# Designing a minibinder against YegP

The target is the UPF0339 protein YegP.

Target sequence: MALGHYEIKKAKNGQYHFNLKASNGEIILSSEMYASKASAENGIASVQSNSPQESQYELKHNTKNEPYFVLKAKNHQVIGVSESYSSPTAAKNGIASVMKNGLSTVIKDLTL

Starting binder: SPEREYEREFFEQLDDATVEFRARREAIRAQGRAGSPEGRRMSRVKEVAIRIRLMGPNPADPEALRAPLREIRDLARSLGLDSFVRFGEDMLRR

Predicted structure:
């Protein structure tokens, strides 16, 4: 039973961010931008601790009324955002995927 | 107001482009080409589009949006994703 992994990346502007990937390589959650790698690593820890809790997800809708979700920390800060999905069922499957894969302890540091 | 109209246009164009993108990604996946160079470029479009949505039309540093807009425009050109090309071009003119 393979879990996905986190990837830490450095953007051209020097800020850091991470993605959570499922085992098939698909990005299932993307973070905000951070000023430091340490802050991005703290963000990963926050996703690891909050992702198992369904109450920390919020469904939102884009201008085409398509669902996407955010994952929030206990302080209500958005710590990750999904792609937009074509249906509520697809979005619910995306949440389930993040609940499972967010537990991963595998972090690939692409900034080295 | 001009600011509200700009914000509306930003999200409407982003969302239009996302619909086109999703249809193309599904076609590539159905053909078993998700791992191809084209499929990997599609995955990068998804990543950049998610980041653009999170940043929004009015980031604290207005220059921060320009690099991801250029990237998604260029990726979209290479993939024939006309709506993302238009989105990138329109937003970069501002």
């Amino acid at each position: 039973m393979a879990l996905g992994h986190y990837e830490i990346k450095k953007a051209k502007n020097g800020q850091y961010h991470f993605n959570l990937k499922a085992s098939n390589g698909e990005i299932i959650l993307s973070s905000e931008m951070y000023a430091s790698k340490a802050s991005a690593e703290n963000g990963i820890a926050s996703v690891q601790s909050n992702s198992p809790q369904e109450s920390q997800y919020e469904l939102k809708h884009n201008t085409k009324n398509e669902p996407y979700f955010v994952l929030k920390a206990k302080n209500h800060q958005v710590i990750g955002v999904s792609e937009s999905y074509s249906s509520p069922t697809a979005a619910k499957n995306g949440i389930a995927s993040v609940m499972k894969n967010g537990l991963s302890t595998v972090i690939k540091d692409l900034t080295l | 107001s001009p600011e509200r109209e700009y914000e509306r246009e930003f999200f409407e164009q982003l969302d239009d482009a996302t619909v086109e993108f999703r249809a193309r990604r599904e076609a590539i996946r159905a053909q078993g080409r998700a791992g191809s160079p084209e499929g990997r470029r599609m995955s990068r479009v998804k990543e950049v589009a998610i980041r653009i949505r999170l940043m929004g039309p009015n980031p604290a540093d207005p220059e921060a949006l320009r690099a991801p807009l250029r990237e998604i425009r260029d990726l979209a050109r290479s993939l024939g994703l006309d709506s993302f090309v238009r989105f990138g071009e329109d937003m970069l003119r501002r």

No measurements back the structures or binding outcomes described here; all of them are computed predictions.

## Helices 1 and 2

Trial 1 is F11I+R51Q+R53D. According to the prediction, this variant binds the target about as well as the starting design. It sits differently, though. Binder Arg51 rests against target Met33, whereas Gln51 only grazes target Asn93. Binder Asp53 replaces a marginally involved arginine, hydrogen bonds to target Ser23 and leans on Asn24, while position 11 loses its faint touch on target Thr63. Because the binder has moved, the tie says little about these substitutions in the original arrangement. The starting design remains the running best.

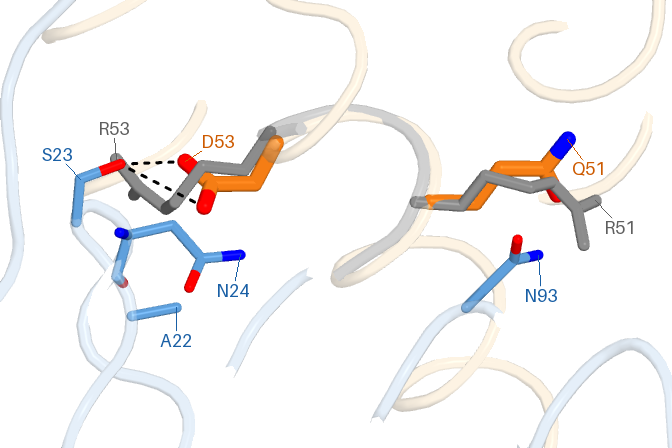
R53D and R51Q with the old binder laid onto the new pose, showing old side chains in gray, new ones in orange and target Ala22, Ser23, Asn24 and Asn93 in blue. Dashes in these pictures mark polar contacts in a single prediction; the text goes by what most predictions agree on, which may be fewer bonds.

Trial 2 is R22K+E47N+R51Y, under which the interface is predicted to become far weaker. In the running best, binder Arg22 forms a salt bridge with target Glu66, binder Glu47 forms one with target Lys9, and binder Arg51 touches target Met33. The variant cannot be placed reliably on the target, so there are no new contacts to inspect, and the blame cannot be assigned to any one substitution.

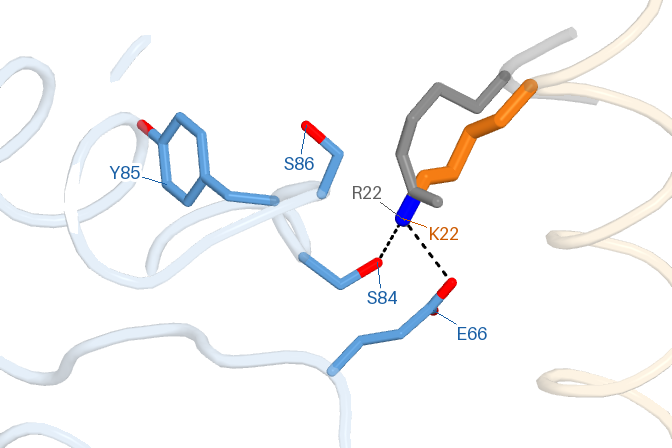
R22K, shown with target Glu66, Ser84, Tyr85 and Ser86.

Trial 3 is E47W, and with it modelled binding weakens. Besides pairing with target Lys9, binder Glu47 hydrogen bonds to target Asn19 and lies against Ile27. Tryptophan finds room against target His17, Asn19 and Ile27, but makes neither the salt bridge nor the hydrogen bond. Binder Arg22 also slips off target Tyr85. The likely lesson is that extra aromatic surface does not repay the loss of a well-placed carboxylate.

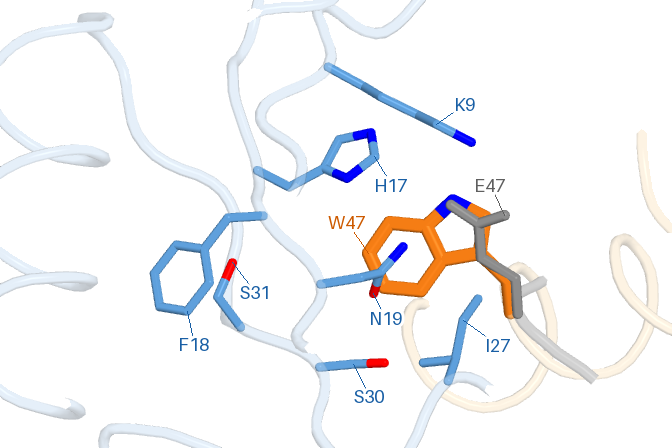
E47W among target residues including Lys9, His17, Asn19 and Ile27.

## Around the interface: a loop and helix 3

In trial 4 the binder is given G80R, and it is expected to bind about as well as before. This loop position has no lasting contact with the target as either glycine or arginine, so the new charge has no partner there. Binder Ile50 picks up a contact with target Val81 to no evident benefit, and the substitution is not kept.

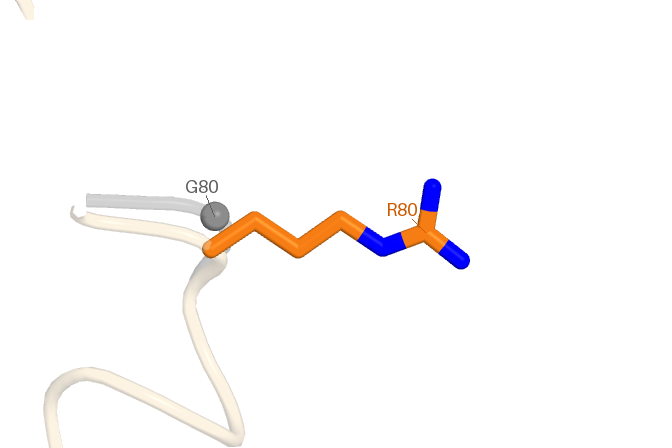
G80R, with no target residue close enough to be drawn.

Trial 5 is P68K, and its status is improved predicted affinity over the running best. Neither proline nor lysine at this helix 3 position holds a contact with the target. Elsewhere, binder Arg25 switches its salt bridge from target Glu83 to Glu26, binder Arg51 gains a hydrogen bond to the backbone of target Ser31, and binder Leu54 leaves target Glu32. Proline lacks a backbone amide hydrogen and constrains a helix, so replacing it may let the binder settle differently, but the contacts do not establish the cause. P68K is carried forward.

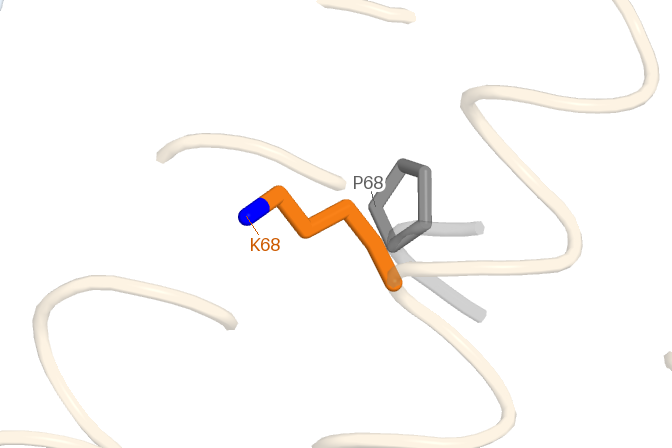
P68K, with no target residue within drawing range.

## The residues facing target Lys9, Glu26, Glu66 and Glu83

Trial 6 is E12H+R25Q+E47K. Under these substitutions, the computed interface becomes much weaker. No dependable bound arrangement emerges. In the running best, binder Glu12 touches target Thr63, binder Arg25 pairs with target Glu26, and binder Glu47 pairs with target Lys9. Glutamine cannot form a salt bridge, and Lys47 would face a like charge. Both are plausible problems, although this trial cannot separate them.

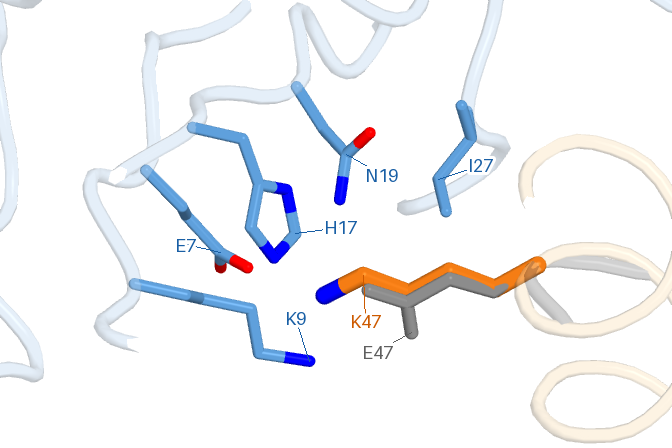
E47K with the variant laid onto the earlier design's pose, near target Glu7, Lys9, His17, Asn19 and Ile27.

With R22E, in trial 7, predicted binding weakens sharply. Binder Arg22 does several jobs: it pairs with target Glu66, hydrogen bonds to the backbone of target Ser84, and lies along Tyr85 and Ser86. Glutamate is shorter, cannot donate that hydrogen bond, and would bring negative charge up to target Glu66. This substitution alone leaves the binder's placement uncertain, which suggests that Arg22 is an anchor.

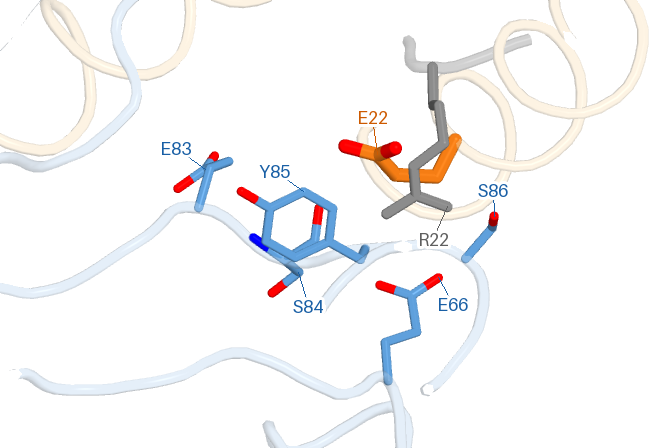
R22E, shown with target Glu66, Glu83, Ser84, Tyr85 and Ser86.

If the binder is given K46Y, as in trial 8, it is expected to bind far worse. Binder Lys46 forms salt bridges with target Glu26 and Glu83 and hydrogen bonds to the backbone of Ile27. Tyrosine keeps the backbone bond and still touches target Ile27 and Glu83, but the salt bridges vanish. Binder Arg25 swings from target Glu26 back to Glu83, and binder Arg22 and Ile50 lose touch with target Tyr85 and Glu83, respectively. Filling the space is apparently not enough: these neighboring acids seem to need a positive charge.

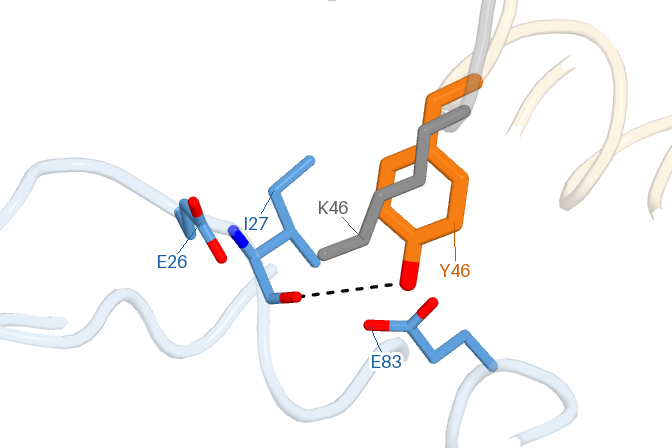
K46Y beside target Glu26, Ile27 and Glu83.

## From the helix 3 edge to the target's strands

Trial 9 is A64L. Its status: computed affinity rises above that of the running best. Binder Ala64 only brushes target Asn13, while the longer leucine reaches target Ala11, in a strand. Binder Asp61 also comes into contact with target Asn13. Leucine against alanine is a simple nonpolar match, and it probably helps by extending the interface onto helix 3. A64L joins P68K in the running best.

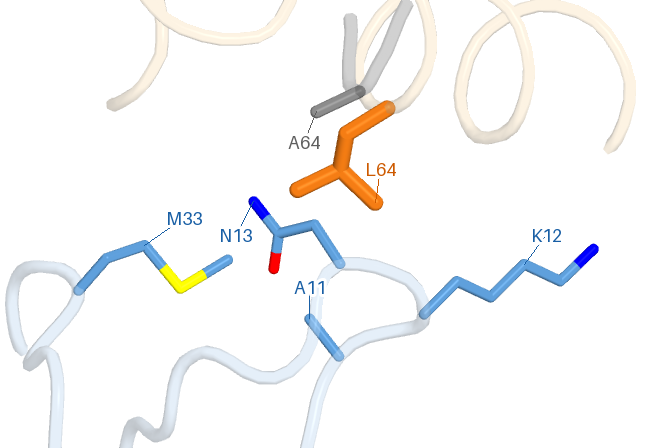
A64L, shown with target Ala11, Lys12, Asn13 and Met33.

Trial 10 is R51T. According to the prediction, this variant binds worse than the running best. By now binder Arg51 lies against target His17 and Met33, hydrogen bonding to His17 and to the backbone of Ser31. Threonine hardly reaches target His17 and Met33. Binder Leu54 gains contact with target Ser31 and Glu32, and binder Arg53 with target Tyr68, while binder Arg29 stops leaning on target Glu26. The gains do not appear to make up for the lost reach and hydrogen bonds.

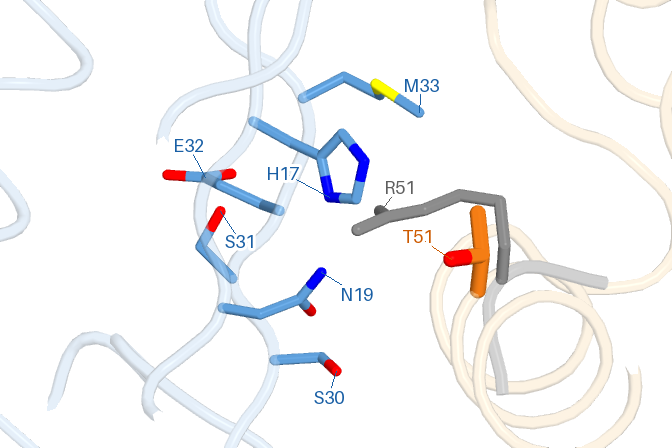
R51T among target residues including His17, Ser31, Glu32 and Met33.

Under R22Q+R51K+L54V, in trial 11, the modelled interface becomes far weaker. Binder Gln22 keeps the hydrogen bond to the backbone of target Ser84, but loses the salt bridge to Glu66 and the contacts with Tyr85 and Ser86. Binder Lys51 still bonds to target His17 and Ser31, adding the backbone of Phe18 and giving up Met33. Binder Val54 touches target Val81, as leucine does, and also Glu32.

The whole binder shifts, costing it the Arg25 salt bridge and Arg29 packing with target Glu26, along with the Asp61 contact with target Asn13. Given trial 7, losing Arg22 is a reasonable suspect, but its share is not isolated here.

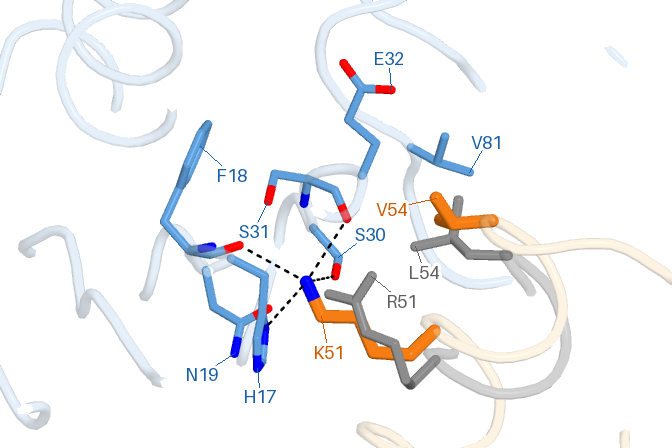
R51K and L54V among target residues including His17, Phe18, Ser31, Glu32 and Val81.

## Charged and polar contacts along helices 1 and 2

Trial 12 is K46R, and with it predicted binding weakens. Arginine preserves the salt bridges to target Glu26 and Glu83, as well as the backbone hydrogen bond and packing at Ile27. Only the close packing against target Glu83 disappears, so the contacts explain little. Perhaps the broad guanidinium group fits this site less well than lysine's compact amine. Together with the larger loss for tyrosine, this suggests that both charge and shape matter at binder position 46.

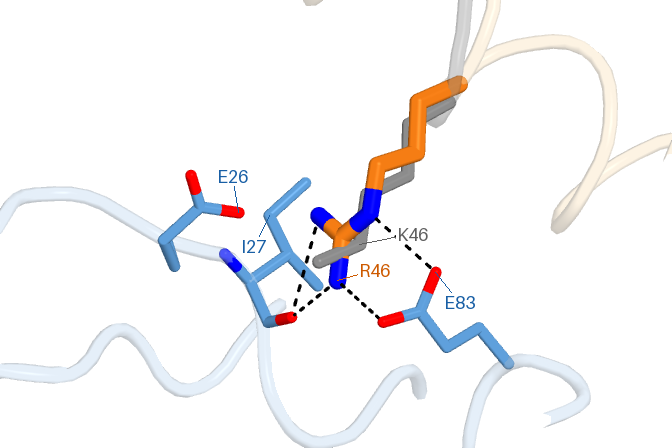
K46R beside target Glu26, Ile27 and Glu83.

Trial 13 gives the binder D16R, and it is expected to bind much like the running best. Binder Asp16 has a salt bridge with target Lys64, while Arg16 touches the same lysine with a like charge. Binder Val19 gains contact with that lysine, binder Asp15 loses it, and binder Arg29 no longer rests on target Glu26. Long, flexible side chains may be able to keep their charges apart, or the Val19 contact may compensate. Either way, a visible salt bridge can be dispensable. The running best keeps Asp16.

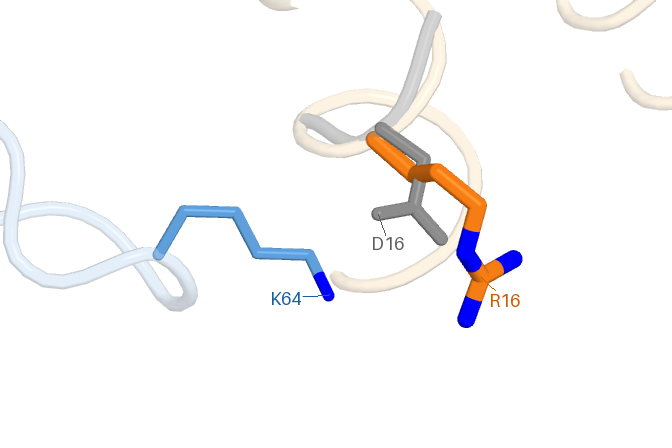
D16R next to target Lys64.

Trial 14 is D15Q. Its status is greatly diminished predicted affinity. Binder Asp15 nestles against target Asn62 and Lys64 and hydrogen bonds to both the side chain and the backbone of Thr63. With glutamine, no trustworthy placement of the binder is found. A short carboxylate is well suited to accepting hydrogen bonds from a loop, and a longer, neutral amide probably cannot reproduce that geometry. The adjacent aspartates at binder positions 15 and 16 thus seem to play very different roles.

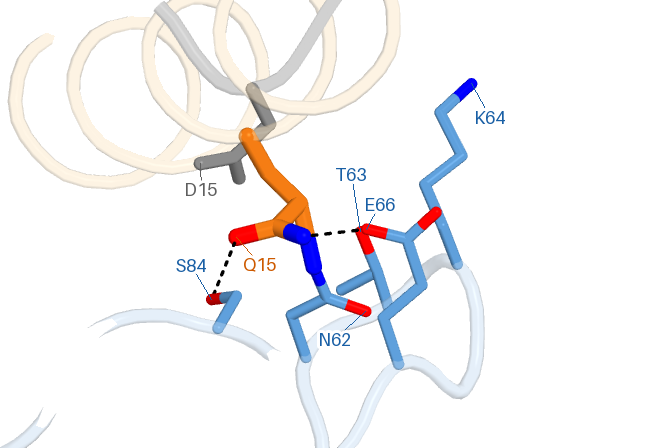
D15Q, shown with target Asn62, Thr63, Lys64, Glu66 and Ser84.

Trial 15 is E47R, and according to the prediction it binds far worse than the running best. Arginine keeps the contact with target Ile27, loses the hydrogen bond to Asn19, and puts positive charge beside Lys9. Binder Arg44 is no longer close to that lysine, binder Leu64 gains contact with target Asn13, and binder Arg29 loses its packing on target Glu26. Every replacement of Glu47, alone or in combination, removes the carboxylate and fares worse. The steeper drop for arginine than for tryptophan is consistent with repulsion on top of a lost attraction.

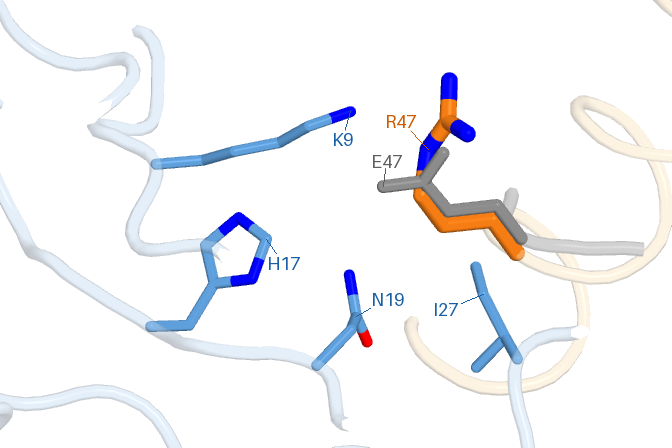
E47R, shown with target Lys9, His17, Asn19 and Ile27.

## The rim of the interface and beyond

Trial 16 is E12R+A67E+E71A, under which the interface is predicted to become stronger. Binder Ala67 scarcely reaches target Lys12, whereas Glu67 lies against it and forms a salt bridge. Binder Arg12 has only a glancing contact with target Thr63, where glutamate sits more closely, and position 71 has no stable target contact before or after. Binder Asp16 also loses its packing against target Lys64. The new charge pair is the most visible explanation, but A67E is not tested alone. All three substitutions are carried forward.

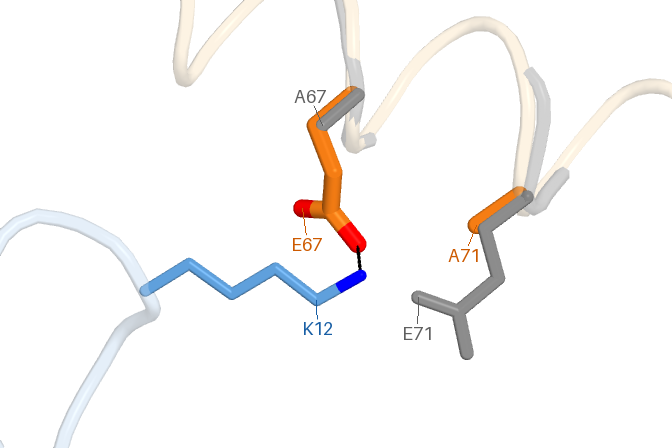
A67E and E71A, shown with target Lys12.

With N58H, in trial 17, modelled binding holds roughly steady. Neither asparagine nor histidine at this binder loop position engages the target consistently, which probably explains the indifference. The substitution is not kept.

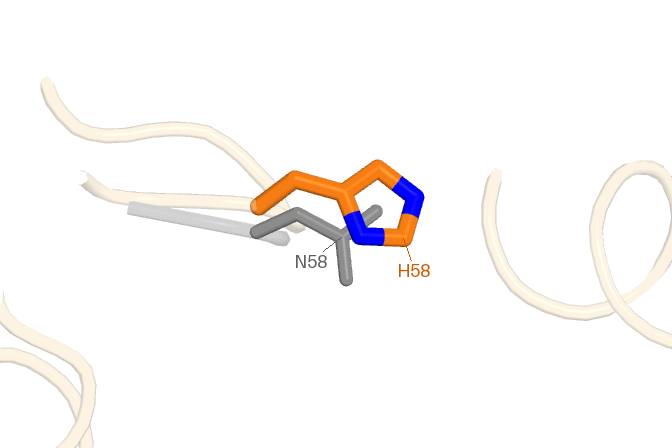
N58H, with no target residue near enough to be shown.

If the binder is given E3D, as in trial 18, it is expected to bind about the same. The substitution shortens an acidic side chain near the start of helix 1, and neither version maintains contact with the target. The running best stays as it is.

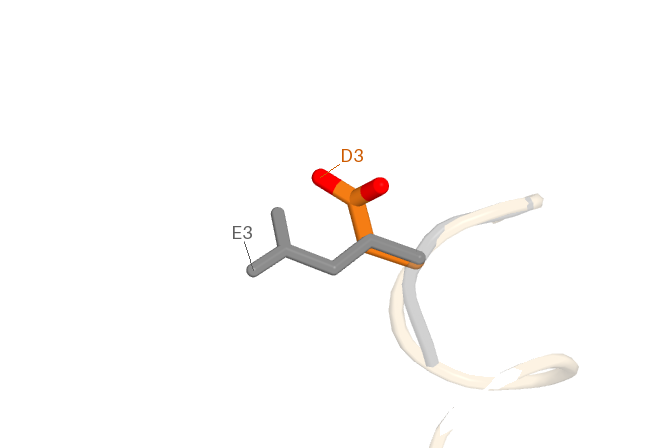
E3D, with no target residue close enough to appear.

## What YegP wants from a binder

The overall best is the design from trial 16, which carries E12R+A64L+A67E+P68K+E71A. It is predicted to bind far better than the starting design, and its interface is modelled with confidence.

Final binder: SPEREYEREFFRQLDDATVEFRARREAIRAQGRAGSPEGRRMSRVKEVAIRIRLMGPNPADPELLREKLRAIRDLARSLGLDSFVRFGEDMLRR

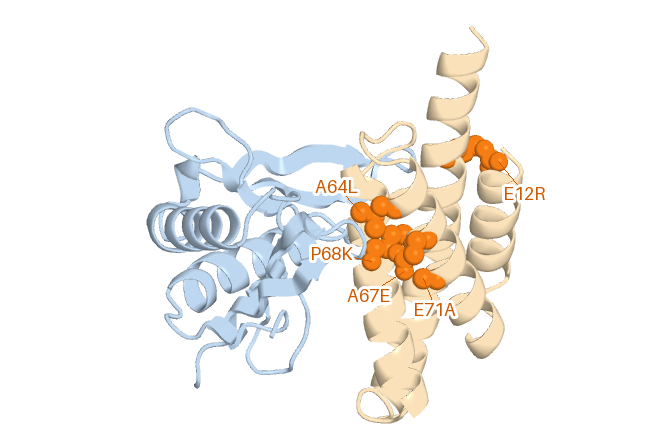
The whole final complex, with the target in pale blue, the binder in pale orange and the side chains that differ from the start as orange spheres.

The predictions favor a largely polar interface with precisely placed charges. On binder helix 1, that means a short acid, Asp15, at target Thr63, and Arg22 reaching target Glu66 and the backbone of Ser84. On helix 2, it means Lys46 at target Glu26 and Glu83, Glu47 at target Lys9 and Asn19, and, in this binding arrangement, a long hydrogen bond donor such as Arg51 at target His17 and Ser31. Binder Arg25 and Arg29 add salt bridges to target Glu83 and Glu26, and binder Ile50 and Leu54 supply packing, though none of these is tested alone.

The predicted gains come from trials that change helix 3. They favor a larger nonpolar residue, Leu64, against target Ala11, and lysine over proline at binder position 68, apparently for indirect reasons. An acid at binder position 67 facing target Lys12 probably helps too.

The predictions argue against reversing the charge at binder position 22 or 47, trading the salt bridges at 46 or 47 for aromatic bulk, and shortening 51 to threonine. Even the mild-looking D15Q and K46R are disfavored. The substitutions tried at binder positions 3, 16, 58 and 80 leave predicted binding about where it is.